# A Minibinder for a Copia-like Domain, Mutation by Mutation

Let's begin with a tryptophan. It sits in a loop of our target, a Retrotransposon Copia-like N-terminal domain-containing protein from Phaseoleae, and offers its broad ring to a 63-residue minibinder.

Here is the target: MANSENTNPTNTNLTNANPNSLSDHLVNPANPLFLHPAENPSLVLVTPLLEDNNYHQWKHDMFVALETKNKEQFVLGTLPCPTSTDPLHETWKRCNKMVMSWLTRSMTPLIKQSVMWMDTAFDIWTDLLERFSHGDKFRIANL

And here is our starting binder: SREEIKRILKPISWILYDLIVAYQEKAREKEAREGEGAGREDRRIVAILLRLMDLGNEIVAAL

A model of the two together, with the target as the first chain:
């Protein structure tokens, strides 16, 4: 039946669901969609750069850096892209691109090249987990 | 579709990456053992594989 939000005892104020949520991201640093206008996509957040043998330390350091910038949800996938008609769609895409830039700027060139085709920080993060988390990814070329 | 192409390219990207690393390592081993230039053929293969990886990136960018 109605497993709904229809608890109508009183105050079913539609605007009471945070009427400023569409603009909150412009002023509230705690909003994961907040992006400081001077934020720099060219920052190298983690050194040494991601390479074959340092994935677990790199992942830890990168996640902490993303948490500091309140952007970890983009790599976790817990803040999905709004539909293309949502007013926040372009904002989300800009944030996603910023996180993708931070990720790839902290990678060695070959790893960066291997993930440049991906559209989202979540896809990159998940691919790195699948590819590097076990340490022994490829034996075919053990010619 | 774009999503189908990306699904196909993911395992290809993994294969290209692993092949490039393997041939770079072979070149380094030959050069350490046999001197500079011993890995030339392996490095030529690396260059080809790198261009293939770039092409894949360009395909997705065009979609």

Every structure and every change in binding we discuss comes from a model's assessment of the interface, so all are computed rather than measured.

That tryptophan is target W117, and binder residues K6, K10 and V60 gather around it. The binder's first helix runs past the target's acidic D119, D127 and E130 to a hydrophobic patch at L110 and I111. Its second helix lies along target Q113 and S114. At each step, we mutate the best design so far, the current lead, and compare the variant with it.

## Step 1: Y17V

We start in the first helix with Y17V, and the predicted effect is negative. The binder's tyrosine hydrogen-bonds to target D52 and rests against L110, I111 and F132. Valine keeps only L110, so it is probably too short to cover this patch.

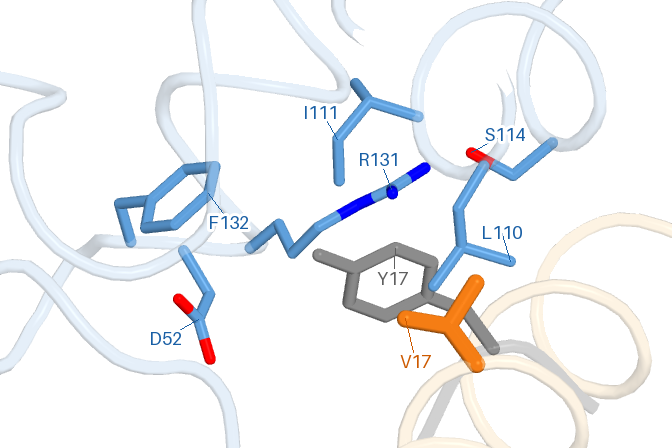
Y17V, with the old side chain in gray, the new one in orange, and target residues including D52, L110, I111 and F132 in blue. Here and below, any dashes link polar atoms that lie close in one sampled model; the text goes by what most predictions agree on, which may be fewer bonds.

## Step 2: Y17F

Y17F performs about level with the current lead in silico. Phenylalanine gives up the hydrogen bond to target D52 but still covers L110, I111 and F132. We can infer that the ring matters more than its hydroxyl. The tyrosine stays.

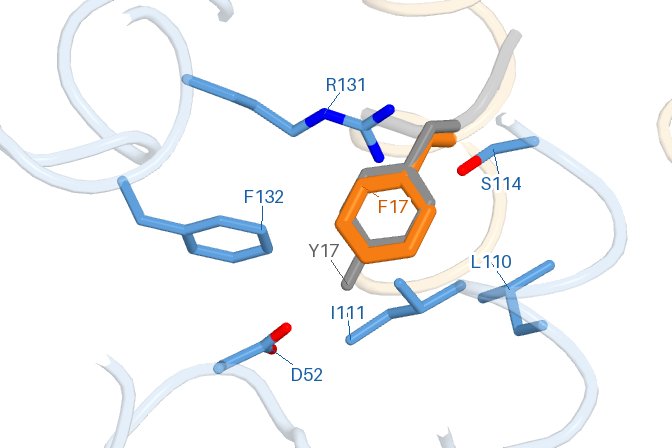
Y17F beside target D52, L110, I111 and F132.

## Step 3: Y17H

Y17H brings a large predicted loss. The model cannot place this binder with confidence, so we have no new contacts to read. Histidine is smaller and more polar than phenylalanine, and may be a poor partner for the target's hydrophobic patch.

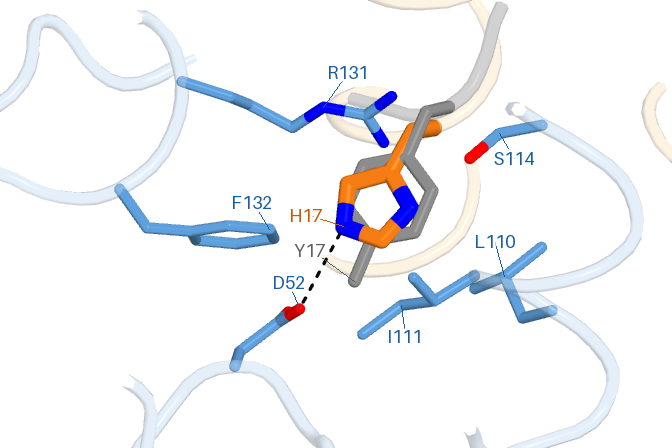
Y17H with target D52, L110, I111 and F132.

## Step 4: M53Y

Over on the second helix, M53Y is expected to hurt badly. The binder's methionine lies against target Q113 and S114, and with tyrosine no reliable complex emerges. Perhaps a flexible chain fits where a rigid ring cannot.

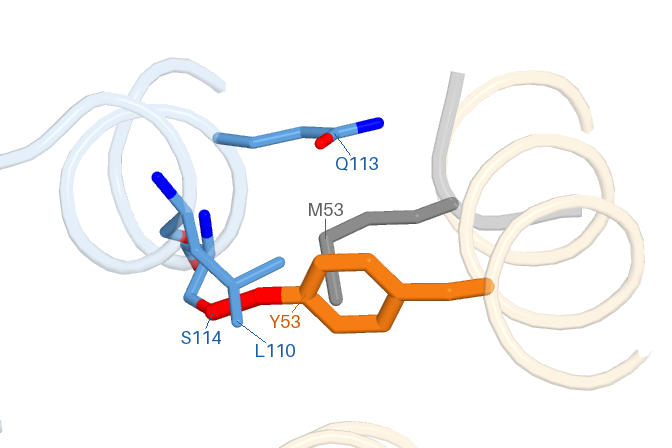
M53Y near target L110, Q113 and S114.

## Step 5: M53W+V60L

The pair M53W+V60L underperforms by a wide margin in silico. Both mutations enlarge a binder side chain, one facing target Q113 and S114, the other facing W117. The binder's placement becomes uncertain. Crowding is plausible, but we cannot assign it to either mutation.

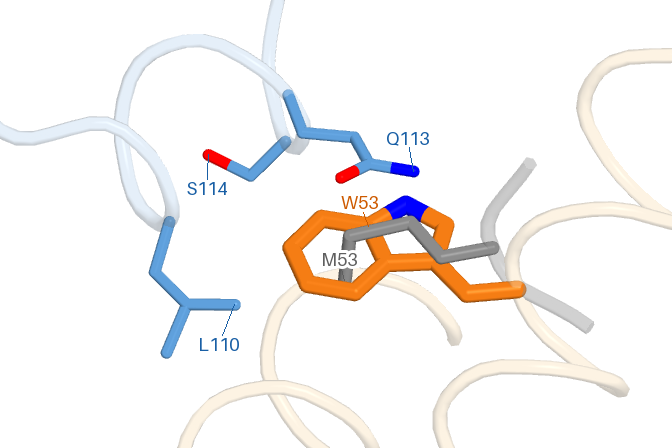
M53W alongside target L110, Q113 and S114.

## Step 6: D18N

Back on the first helix, D18N gives a predicted gain. The binder's aspartate only grazes target K137 and F138, and asparagine makes no lasting contact. Meanwhile, binder W14 loses its hydrogen bond to target D127 and its packing against D127 and E130.

These contacts don't explain the gain. Removing a negative charge near a partly acidic surface might help, though that is a guess. We carry D18N forward in the current lead.

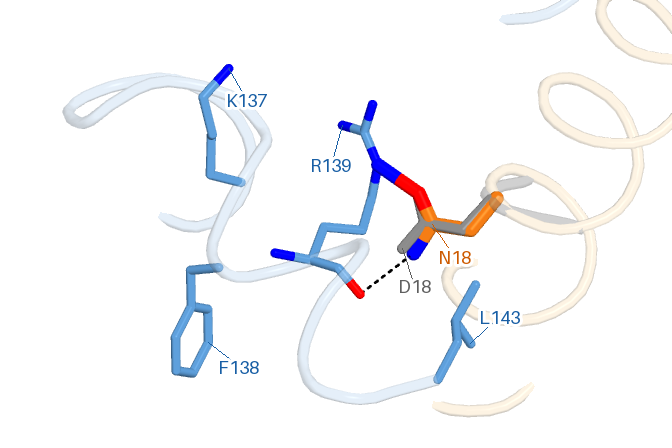
D18N with target K137, F138, R139 and L143.

## Step 7: Y17E

For Y17E, the predicted effect is strongly negative. In the current lead, the tyrosine hydrogen-bonds to target D52 and touches L110, I111 and S114. Glutamate leaves no trustworthy arrangement, plausibly because it brings a negative charge to a greasy patch beside an aspartate.

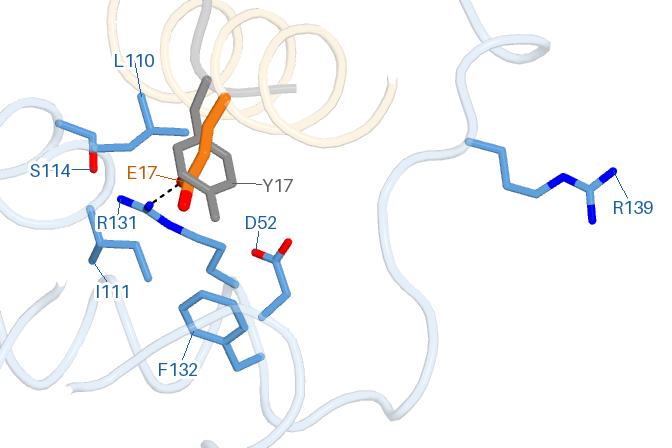
Y17E among target D52, L110, I111 and S114.

## Step 8: I15T+M53I

With I15T+M53I, we see a large predicted loss. Binder I15 has no regular partner on the target, while M53 leans on target Q113 and S114. The variant cannot be positioned reliably. Branched isoleucine may fit poorly, or threonine may weaken the first helix, and this step cannot separate the two.

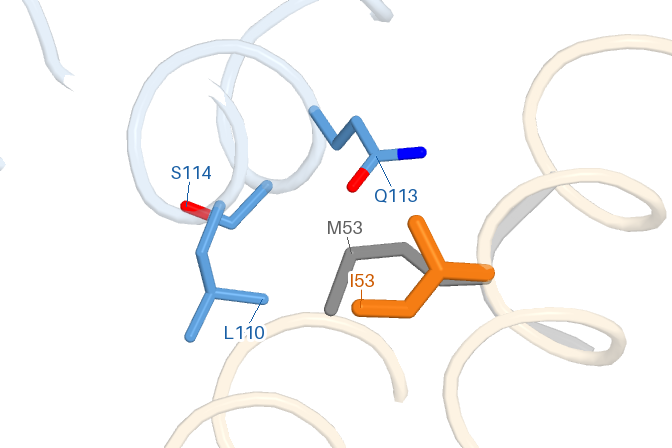
M53I next to target L110, Q113 and S114.

## Step 9: N57E

N57E, on the second helix, is expected to hurt a great deal. The binder's asparagine hydrogen-bonds to the target backbone at Q113 and W117. Glutamate merely brushes target Q113 and M116, and binder L50 loses its backbone hydrogen bond to Q113 as well. Think about the chemistry: an amide can donate a hydrogen bond to a backbone carbonyl, and a carboxylate cannot. That probably accounts for the loss.

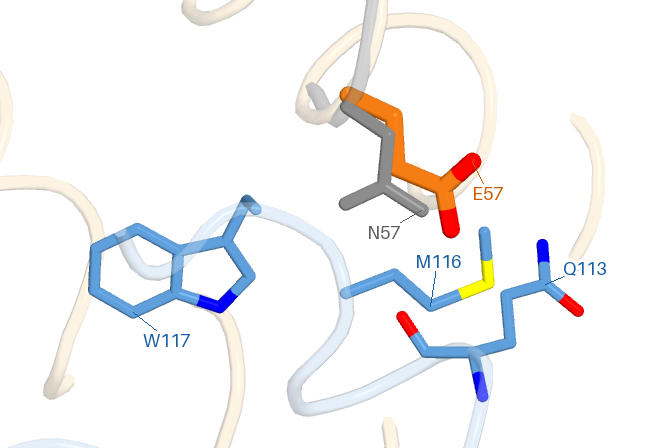
N57E beside target Q113, M116 and W117.

## Step 10: R2I+K10E

R2I+K10E underperforms severely in silico. Binder R2 forms a salt bridge with target D119, while binder K10 pairs with target E130 and lies along W117. Together, the mutations remove one positive charge and reverse the other, and the model finds no convincing complex. We suspect a charge mismatch, without knowing each mutation's share.

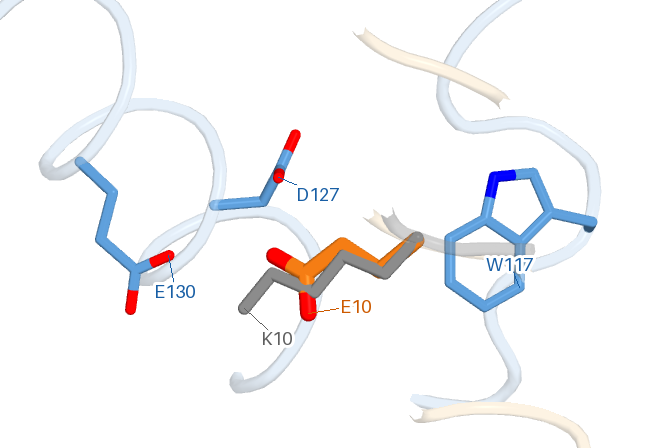
K10E, with the variant laid onto the earlier design's pose, near target W117, D127 and E130.

## Step 11: W14D

Now W14D, in the first helix, which outperforms the current lead in silico. The binder's tryptophan rests on target R131 and F138. Aspartate instead makes a salt bridge with target R139, despite sitting near the like-charged D127.

Notice that the neighbors respond. Binder K10 gains packing against target M118 and a salt bridge with D127, and binder Y17 reaches target R131. The benefit may come from this whole rearrangement. D14 joins N18 in the current lead.

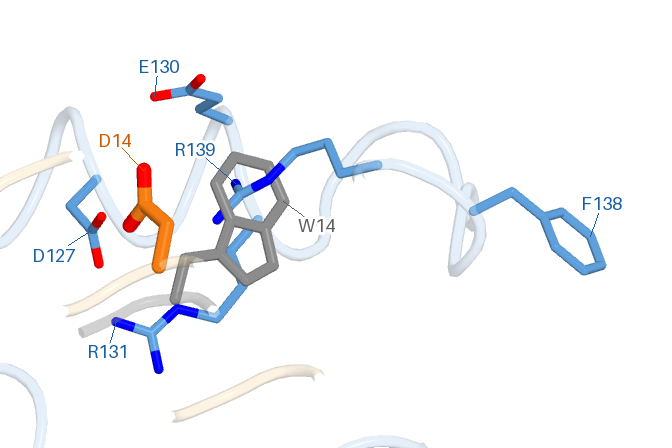
W14D with target D127, R131, F138 and R139.

## Step 12: I15T

On its own, I15T produces a large predicted loss. Neither side chain holds a contact with the target, so the interface offers no explanation. The more polar threonine may disturb the binder's own packing. This also warns us against blaming M53I alone for step 8.

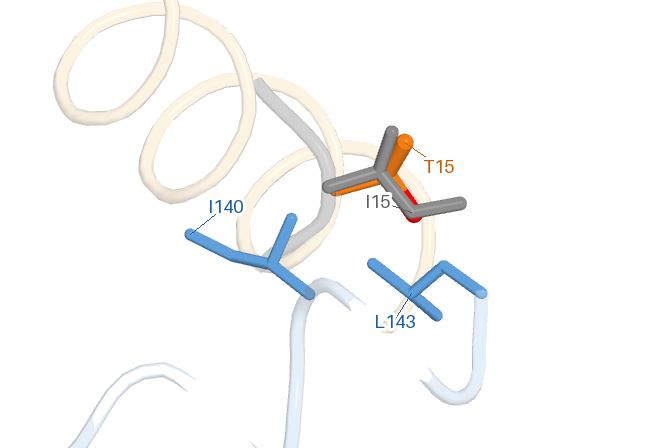
I15T with target I140 and L143.

## Step 13: K10E

The predicted effect of K10E alone is sharply negative. In the current lead, the lysine lies against target W117, M118 and D127, forming a salt bridge with that aspartate. With glutamate, the binder has no dependable placement. Repulsion from the target's acidic side chains is a likely reason.

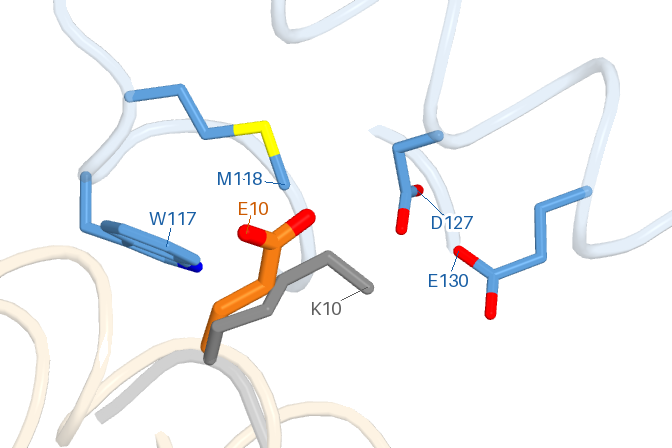
K10E, overlaid on the earlier design's pose, with target W117, M118, D127 and E130.

## Step 14: V21F

Further along the first helix, V21F is expected to hurt substantially. The binder's valine hardly reaches target L110, whereas phenylalanine presses against target D52 and L143. So added contact need not help. The cause is unclear, though covering a charged aspartate with a nonpolar ring could be costly.

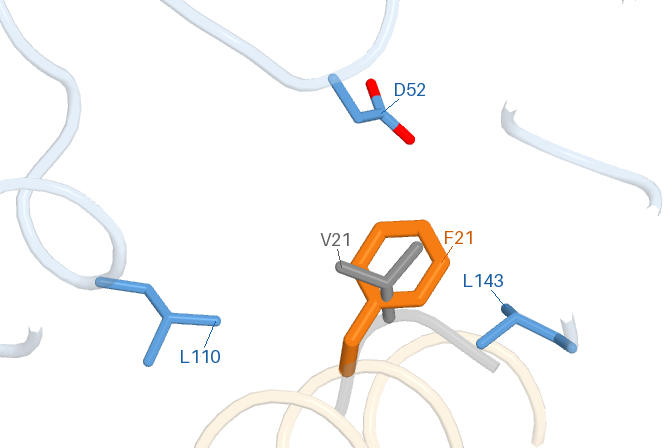
V21F near target D52, L110 and L143.

## Step 15: Y17L+M53N

Y17L+M53N greatly underperforms in silico. Binder Y17 now packs against target L110, I111 and R131, and binder M53 against target Q113 and S114. After the change, the model is unsure where the binder sits. Losing the ring could matter, as could a shorter, polar residue at 53, but neither is isolated here.

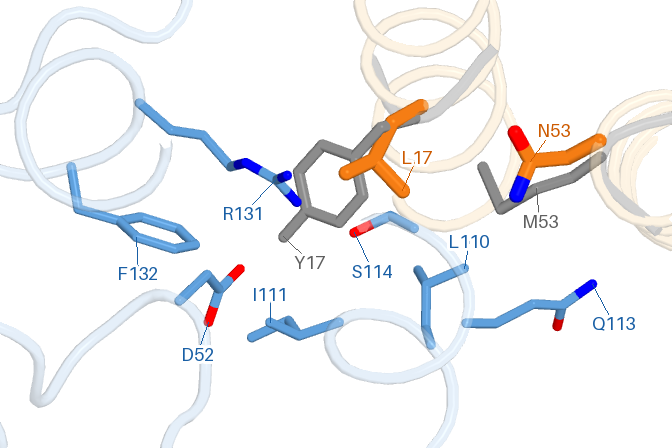
Y17L+M53N, superimposed on the earlier design's pose, with target L110, I111, Q113, S114 and R131.

## Step 16: K6R

From K6R we get a large predicted loss. The binder's lysine lies on target W117 and forms a salt bridge with D119. Arginine still touches both, but the salt bridge disappears, and binder K10 slips off target M118. Since the charge is unchanged, the geometry of the side chain seems to matter.

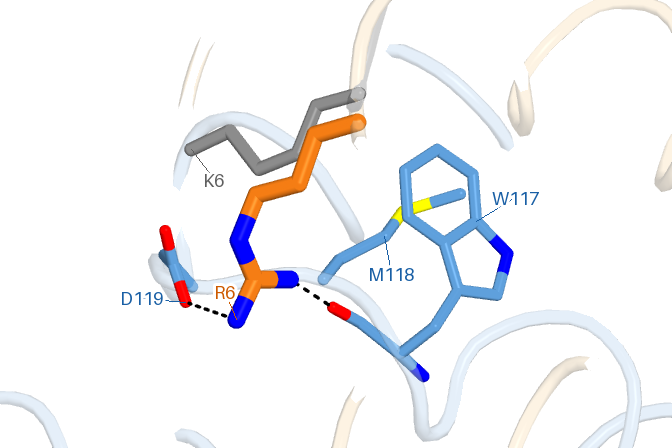
K6R beside target W117, M118 and D119.

## Step 17: L9H+D14R

L9H+D14R, both in the first helix, is expected to help. Binder L9 has no consistent target contact, while histidine settles against target W117. At binder position 14, arginine trades the salt bridge with target R139 for one with D127, and packs against R131 despite their like charges. Binder K10 gives up target M118 and its own bridge to D127.

The added ring contact, the better charge match with D127, or both could be responsible. Both mutations enter the current lead.

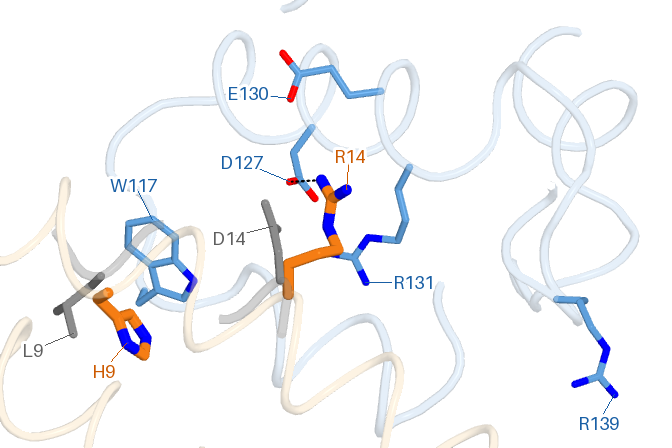
L9H+D14R with target W117, D127, R131 and R139.

## Step 18: K10R

K10R has a negative predicted effect. The binder's lysine now pairs with target E130 while lying along W117. Arginine keeps the tryptophan contact but loses the salt bridge. As at position 6, lysine appears better shaped to do both jobs.

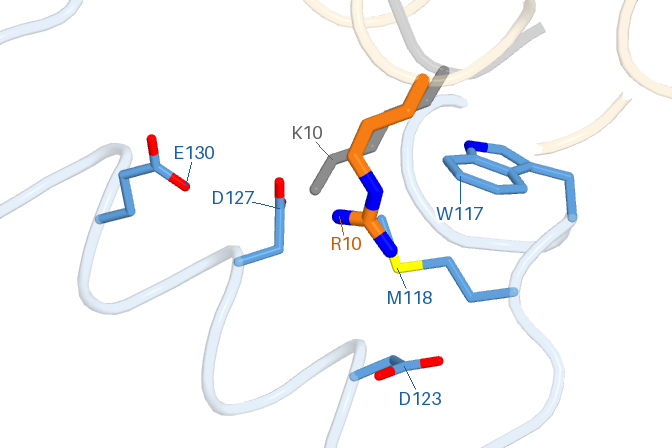
K10R among target W117, D127 and E130.

## Step 19: R2A+V60A

R2A+V60A comes with a large predicted loss. Binder position 2 loses its salt bridge to target D119, and position 60 now only skims target W117. Binder K6 also comes off that ring. Binder Y17 regains its hydrogen bond to target D52, and binder E3 is no longer near target D119, but apparently these changes don't compensate. Either truncation could drive the result.

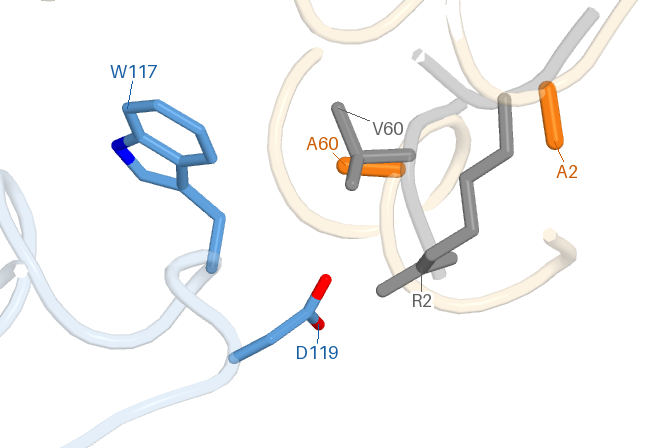
R2A+V60A with target W117 and D119.

## The resulting design: L9H+W14R+D18N

Our best design is the one from step 17, which far outperforms the start in silico and has a confidently predicted interface. It carries L9H+W14R+D18N, with position 14 reaching arginine by way of aspartate.

Here is its sequence: SREEIKRIHKPISRILYNLIVAYQEKAREKEAREGEGAGREDRRIVAILLRLMDLGNEIVAAL

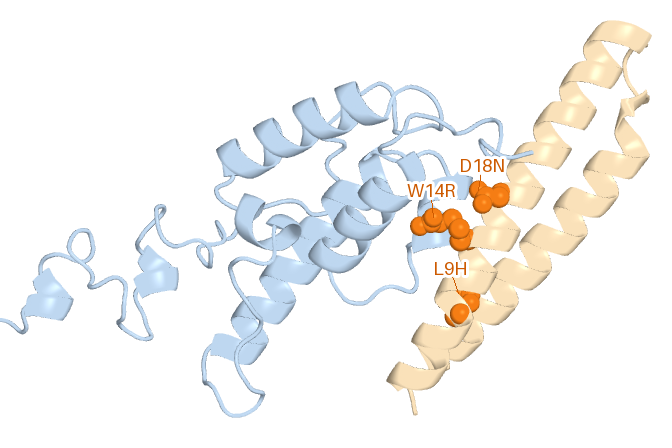
The whole final complex, with the target in pale blue, the binder in pale orange, and side chains that differ from the start as orange spheres.

## What this target wants from a binder

So what do the predictions favor? First, keep target W117 surrounded, here by binder K6, H9, K10, N57 and V60. Pair the target's nearby acids with positive side chains: binder R2 and K6 with D119, K10 with E130, and R14 with D127. Lysine is favored over arginine at 6 and 10. Position 14 is more accommodating, since both charges appear in predicted gains, and at 18 asparagine is preferred to aspartate.

Second, the predictions favor tyrosine or phenylalanine at binder position 17, covering target L110 and I111. On the second helix, they favor keeping the flexible M53 against target Q113 and S114, and the amide of binder N57 against the target backbone.

Finally, they argue against acids at binder positions 10, 17 and 57, valine or histidine at 17, bulky rings at 21 and 53, and trimming 2 and 60 together. They also favor isoleucine over threonine at 15, a reminder that a residue can matter without holding on to the target.